The binder covers a patch of a Mycobacteriales EthD domain-containing protein that runs from the end of a helix, along a loop rich in acidic residues, to a strand.

Target sequence: MPDNIVRAILIAHVQPKDNLEDEFNRWYDDIHIPQVVDRIAGVVSGKRYRYAEEQLVDASGAPPTRYLTMYEIETHDLADTVDRLGAALTDGTLDMSESLDTENQPPILHFYGSVSS

Starting minibinder sequence: SLKVTMEELNEMAAFLARKAKAAFRRIRELGREGLGPEPAQRENSELWFLLMAARRANKVIRALKEMIREEEAQ

Predicted structure:
């Protein structure tokens, strides 16, 4: 009966390896986001951001990563979408890049559900 | 010649999927505890390395499956 759509976002904090930032940005823009949006049911868009020089207050530490991607999610089943993303990262669905830092500042992936229905 | 069956490839893919799920669970646990000490940070990095290695292996498995399907279609 209900065609309830769950709205959520995925915040992906990501970092390039040293000296591979240009390759990372090209891969992310040209390959990664298009593949995630096209191949992961429920992900409808992705937008990239870079940690800005302008900040309201001085932070005591560096941000966890220099780059952030916000993915918009619209799904009937958020748990299923999370499982599909995890599978896609490892089952060959997505073309990953060696320029992604998985060692020093590894990805941090957080899902946030809409507080309003 | 050395041959791999579709069944063997499916078993390998299933094994990798189970290990990937376990790795993501462990990464979540480490994040909940805070990475703090160097051993936890090192384990987290090793788990990401293993996840990307599993991905590379799965790409090979998918290619091999396609080759088998093409041979069977002849």
């Amino acid at each position: 009966m209900p065609d309830n759509i769950v709205r959520a976002i995925l915040i992906a904090h990501v970092q390039p390896k040293d000296n591979l930032e240009d390759e990372f940005n090209r891969w992310y823009d040209d390959i990664h986001i298009p593949q995630v949006v096209d191949r992961i049911a429920g992900v409808v868009s992705g937008k990239r951001y870079r940690y800005a020089e302008e900040q309201l207050v001085d932070a005591s530490g560096a941000p966890p990563t220099r780059y952030l991607t916000m993915y918009e999610i619209e799904t009937h089943d958020l748990a299923d979408t999370v499982d599909r993303l995890g599978a896609a990262l490892t089952d060959g669905t997505l073309d990953m890049s060696e320029s992604l830092d998985t060692e020093n500042q590894p990805p941090i992936l957080h899902f946030y559900g809409s507080v309003s229905s | 010649s050395l041959k791999v069956t579709m069944e063997e490839l499916n078993e390998m893919a299933a094994f990798l999927a189970r290990k990937a799920k376990a790795a993501f669970r462990r990464i979540r646990e480490l994040g909940r505890e805070g990475l703090g000490p160097e051993p936890a940070q090192r384990e987290n990095s090793e788990l990401w390395f293993l996840l990307m290695a599993a991905r590379r292996a799965n790409k090979v498995i998918r290619a091999l499956k396609e080759m088998i399907r093409e041979e069977e279609a002849q």

The binder has 74 residues, and every residue numbered higher here belongs to the target. All structures and binding outcomes are computed predictions, not experimental measurements. Each round modifies the current lead, the best design so far, and is compared with it.

## Round 1

Will Q41T let the binder engage the target more strongly?

Prediction: No, less strongly. Neither glutamine nor threonine at this second-helix position holds a steady target contact. Elsewhere, binder M52 leaves target M96 and binder R28 gains a salt bridge to D83, but the contacts offer no clear cause. The starting design remains the current lead.

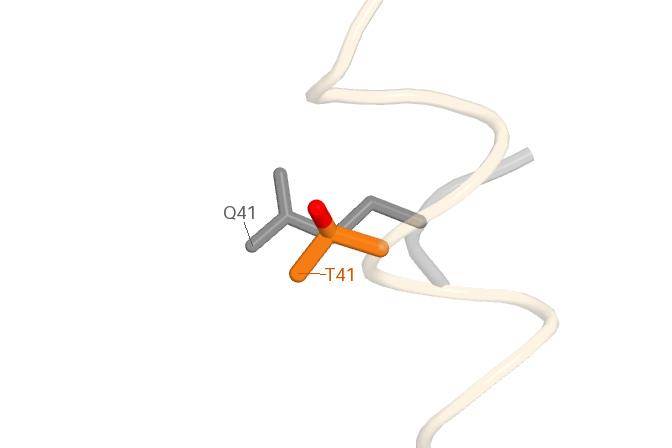
Q41T, with no target residue near enough to draw; close-ups show old side chains in gray, new ones in orange and target residues in blue. Throughout, dashed lines are the polar contacts of just the one model drawn; only those that persist from model to model count as bonds in the text.

## Round 2

Would W48L/K59Y be a step backward?

Prediction: Yes, binding worsens greatly. In the second helix, W48 rests against target T102, P106, P107 and L109, while K59 pairs with D95. The variant has no reliable placement, plausibly because it gives up both a broad ring and a complementary charge.

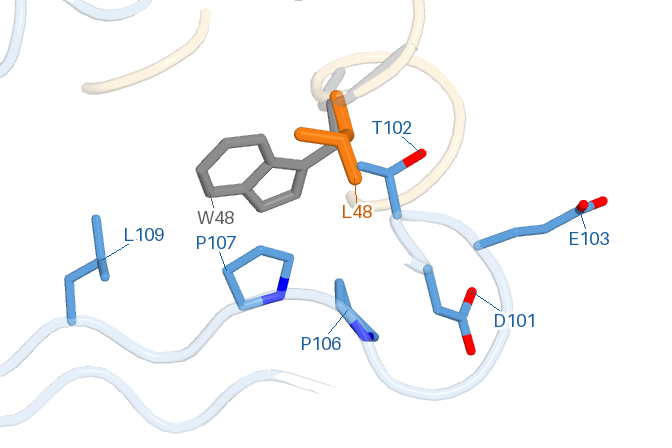
W48L overlaid on the earlier pose, beside target T102, P106, P107 and L109.

## Round 3

What happens to binding with R56N?

Prediction: It decreases. Second-helix R56 only grazes target E98; asparagine makes no lasting contact, and the binder shifts. Arginine's attraction to the acidic loop may help position it.

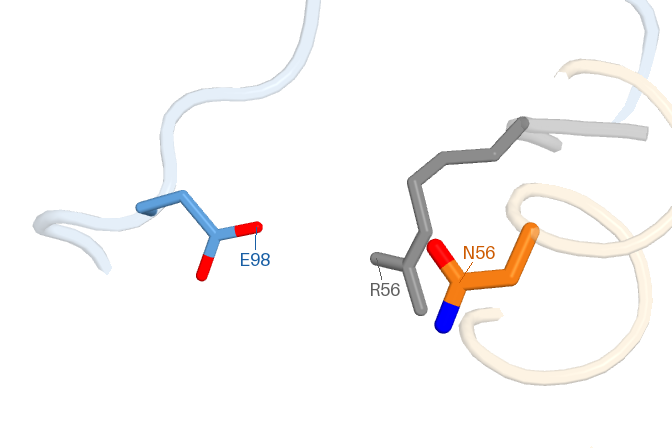
R56N near target E98.

## Round 4

How should R55M/R62N compare with the current lead?

Prediction: Likely much impaired. In the second helix, R55 lies against target L89, T90 and M96 and hydrogen-bonds to the L94 backbone, while R62 bonds to the G92 backbone. No dependable pose emerges, perhaps partly because methionine lacks arginine's hydrogen-bond donors.

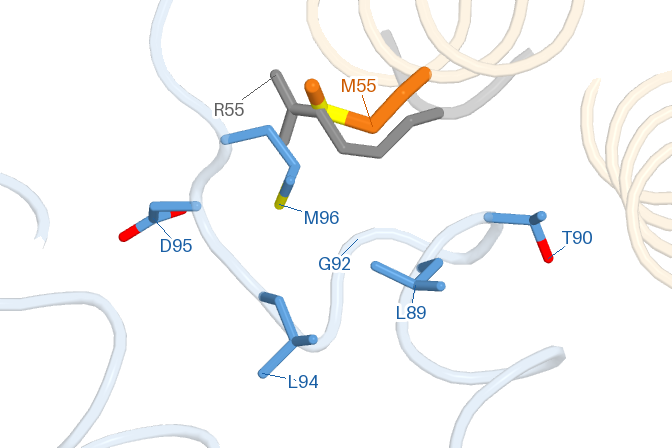
R55M among target L89, T90, L94 and M96.

## Round 5

In brief, what is the effect of S45L/W48K/R62D on binding?

Prediction: Strongly negative. These second-helix positions normally meet target E103, the P106/P107 patch and G92, respectively. The variant's placement is uncertain. Lysine may suit the prolines poorly, and aspartate may be repelled by the acidic loop.

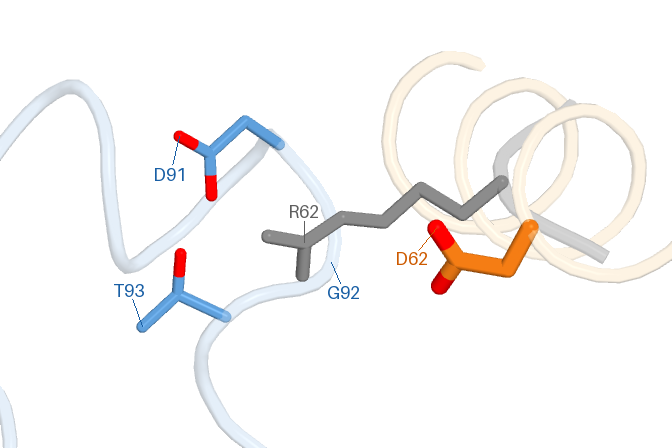
R62D overlaid on the earlier pose, beside target D91, G92 and T93.

## Round 6

Is S45Q/W48T worth pursuing for binding?

Prediction: No, it binds far worse. Second-helix S45 originally hydrogen-bonds to the target's E103 backbone, a turn away from W48. No convincing complex forms; threonine is probably too small to cover the prolines as tryptophan does.

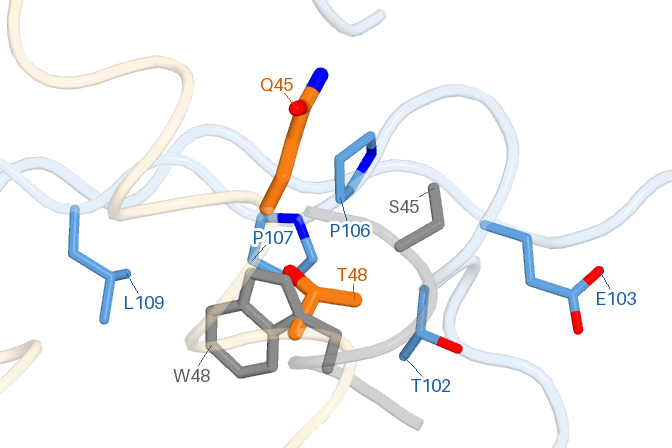
S45Q/W48T near target E103, P106 and P107.

## Round 7

Will S45D/W48S/N58Q strengthen the binder's hold?

Prediction: No, it weakens greatly. Besides changing the same pair, this lengthens second-helix N58, which bonds to the target's T90 backbone and touches D91. With no trustworthy pose, the effects cannot be separated, though aspartate near E103 could add repulsion.

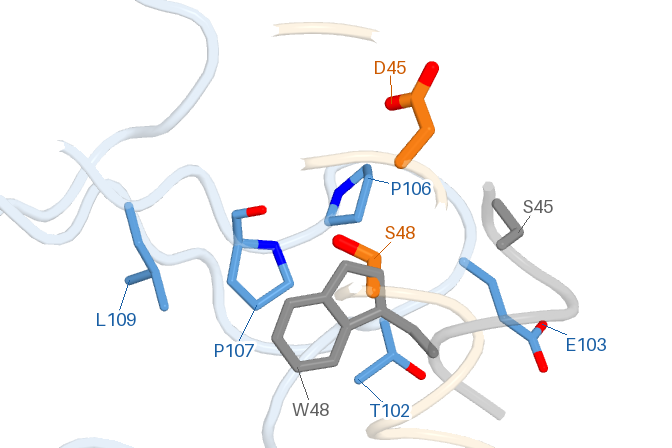
S45D/W48S beside target E103, P107 and L109.

## Round 8

Would R55Q/R62N set the binder back?

Prediction: Yes, binding worsens. Q55 keeps the L94 backbone bond and M96 contact but releases L89 and T90, and N62 loses G92. Glutamine appears to fill part of arginine's role here.

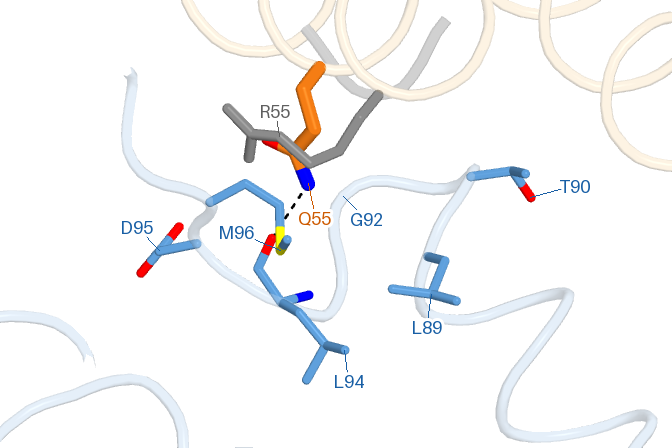
R55Q among target T90, L94 and M96.

## Round 9

What happens to binding with W48L alone?

Prediction: It falls sharply. The binder no longer settles into a reliable pose. This isolates W48 and suggests that hydrophobicity is not enough: leucine lacks the flat surface that spans target T102, P106, P107 and L109.

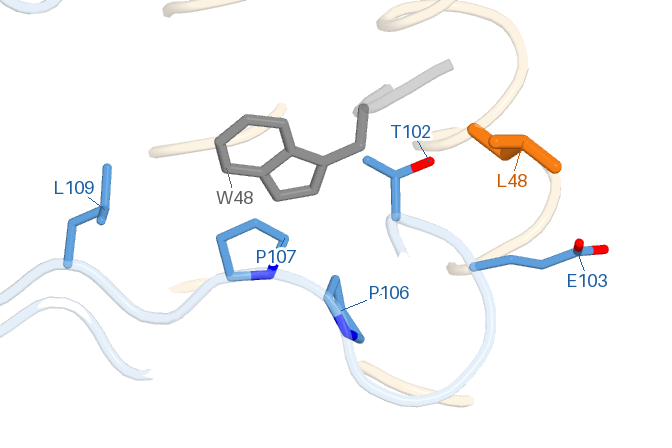
W48L overlaid on the earlier pose, near target P106, P107 and L109.

## Round 10

What is expected of R56Y/N58H relative to the current lead?

Prediction: Binding is likely much impaired. Rings replace the arginine near target E98 and the asparagine bonded to T90, leaving the pose unresolved. Lost charge and altered hydrogen-bond geometry could both contribute.

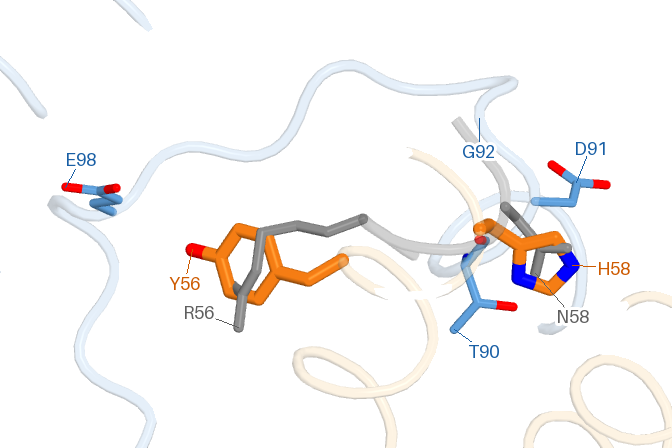
R56Y/N58H beside target T90, D91 and E98.

## Round 11

How does F24L/R56M/R62K affect binding?

Prediction: Negatively. First-helix F24 leans on target G86, L89 and T90, whereas leucine merely brushes V82. M56 and K62 make no steady contacts, and the binder shifts, possibly because several supports loosen together.

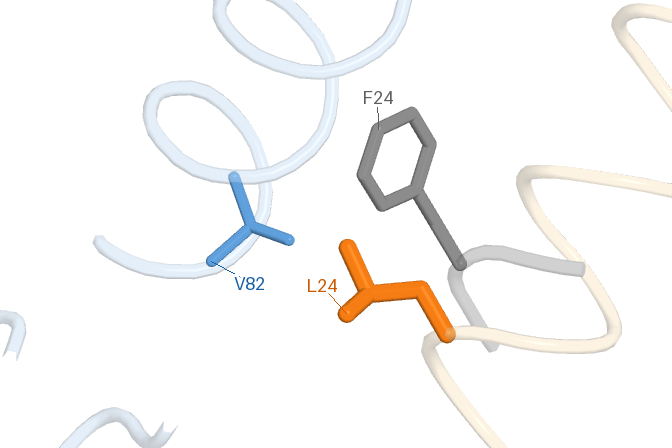
F24L near target V82, with the old binder overlaid on the new pose.

## Round 12

Does W48Y/R55E/R62K merit pursuing?

Prediction: No, it binds far worse. The variant cannot be placed with confidence. Tyrosine offers the target prolines a smaller ring, and glutamate brings negative charge near D95; either might contribute.

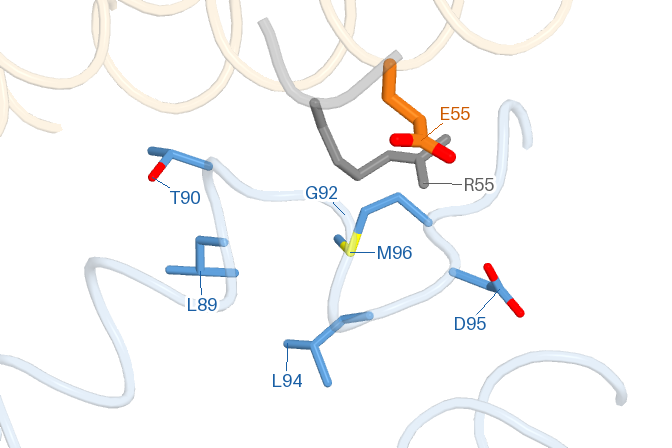
R55E among target L94, D95 and M96.

## Round 13

Will F24K/R62N make the binder engage more strongly?

Prediction: No, about as strongly. K24 only skims target G86, and N62 loses G92. New contacts, including binder N44 with the P107 backbone and W48 with L89, may compensate. The starting design is still the current lead.

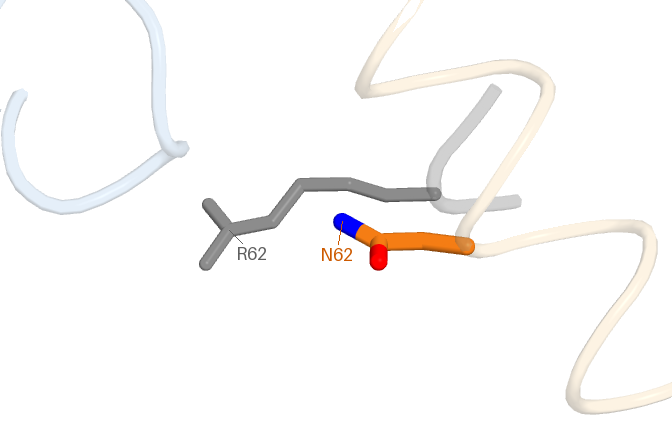
R62N, with the old binder overlaid on the new pose and no target residue close enough to draw.

## Round 14

Would F49Q be a step backward?

Prediction: No, a step forward. Second-helix F49 has no stable target partner, whereas glutamine lies against T102 and E103. A flexible polar side chain probably suits this polar stretch better. F49Q joins the current lead.

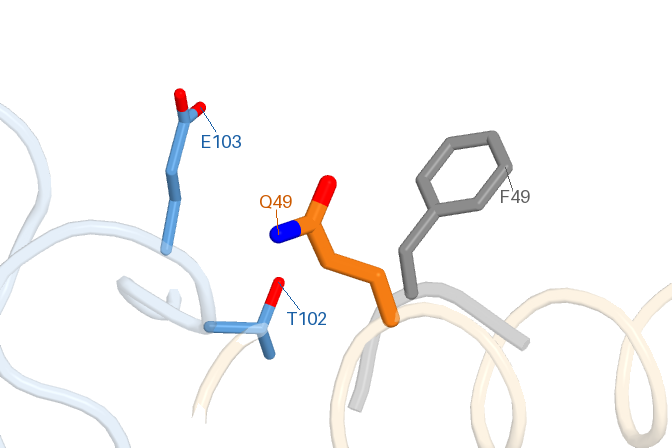
F49Q beside target T102 and E103.

## Round 15

What happens to binding on introducing L51P/R55Y/R62Q?

Prediction: It drops steeply. Second-helix L51 rests on target T90, which proline hardly reaches. Y55 bonds to the backbone of M96 instead of L94. In the current lead R62 forms a salt bridge with D91; glutamine keeps only the bond to that residue's backbone. Proline may also strain the helix. The current lead stands.

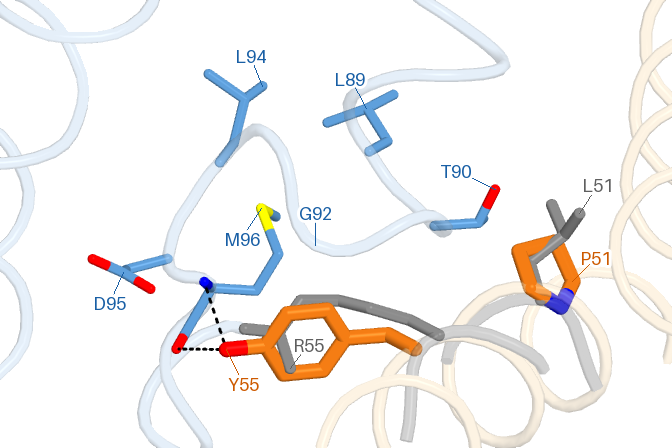
L51P/R55Y near target T90, L94 and M96.

## Round 16

How should A54I/R55Q compare with the current lead?

Prediction: Binding is likely much improved. Second-helix position 54 scarcely meets target T90 before or after. Q55 drops D95 but retains T90, M96 and the L94 backbone bond, while W48 gains contact with T102. These modest changes do not explain so large a gain, and neither substitution is tested alone. Both carry forward.

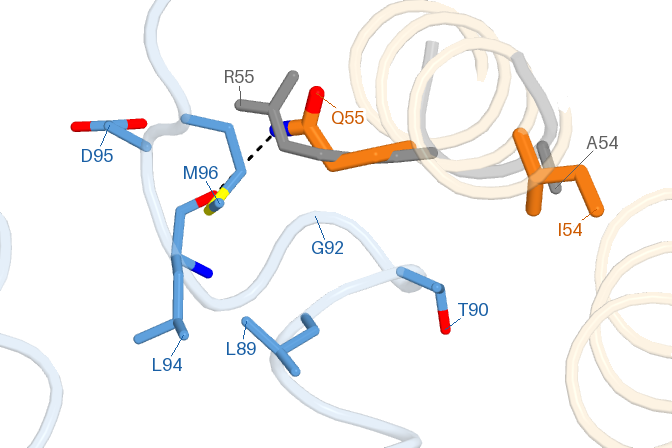
A54I/R55Q among target T90, L94 and M96.

## Round 17

What is the effect of G31E/P37S/R62N on binding?

Prediction: Positive. First-helix E31 hydrogen-bonds to target H110, where glycine had no partner. Loop position 37 still has no steady contact. N62 keeps the D91 backbone bond but gives up the salt bridge and the G92 and T93 contacts. The new link to the strand may outweigh those losses, though no substitution is isolated. All three carry forward.

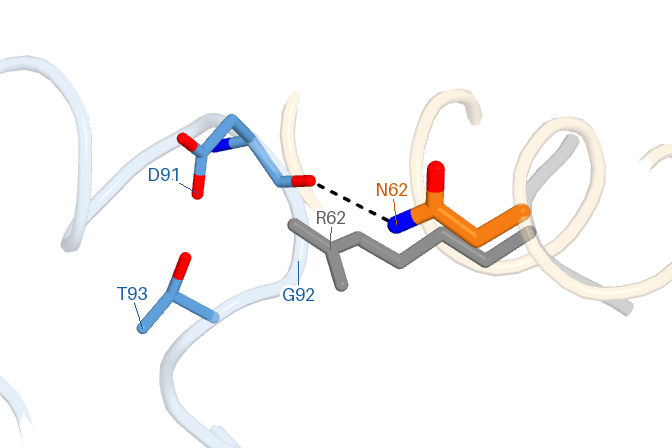
R62N beside target D91, G92 and T93.

## Round 18

Is F24K/A53I worth pursuing for binding?

Prediction: No, it binds far worse. K24 loses target G86 and T90, and second-helix position 53 has no steady contact either way. Binder A20 and E31 also lose T90 and H110, suggesting a loosened first helix. Since F24K/R62N is neutral in round 13, the cost may depend on the newer background or on A53I.

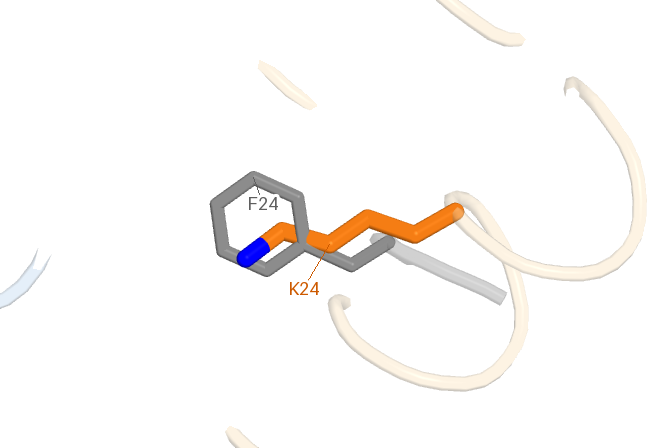
F24K, with the old binder overlaid on the new pose and no target residue near enough to show.

## Round 19

Will F24V/E31D let the binder engage more strongly?

Prediction: No, less strongly. D31 preserves the hydrogen bond to target H110 and also rests against it, but V24 loses G86 and T90. The missing aromatic ring is the likelier cause, although the substitutions come together.

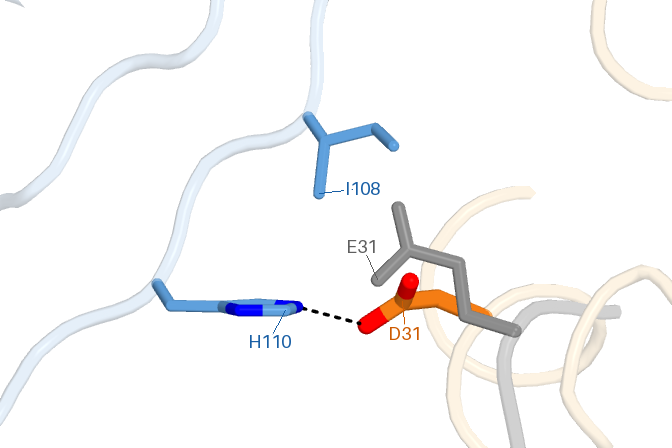
E31D beside target I108 and H110.

## What does this target want from a binder?

The best design comes from round 17. It carries G31E/P37S/F49Q/A54I/R55Q/R62N and is predicted to bind far better than the start, with a confidently modelled interface.

Final sequence: SLKVTMEELNEMAAFLARKAKAAFRRIRELEREGLGSEPAQRENSELWQLLMAIQRANKVINALKEMIREEEAQ

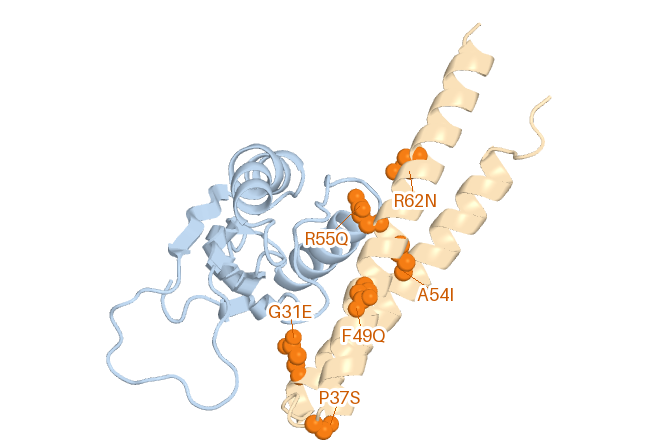
The final complex, with the target pale blue, the binder pale orange and side chains that differ from the start as orange spheres.

The predictions most clearly favor tryptophan at binder position 48, spread over target T102, P106, P107 and L109. Every variant replacing it fares far worse. Further nonpolar packing comes from A20, F24 and L51 around target T90, and from M52 against M96.

Along the target's loop, they favor polar side chains: S45 and Q49 near T102, with Q55, N58 and N62 bonding to the backbone of L94, T90 and D91, respectively. Positive R56 and K59 pair with target E98 and D95, while acidic E31 reaches H110. I54 and S37 belong to favored combinations, but their own contributions are unknown.

The predictions argue against shrinking W48, or introducing R56N or Q41T. More tentatively, because the evidence comes from combined substitutions, they disfavor acidic residues at 45, 55 or 62, proline within the second helix, and giving up the ring at 24 in the final design.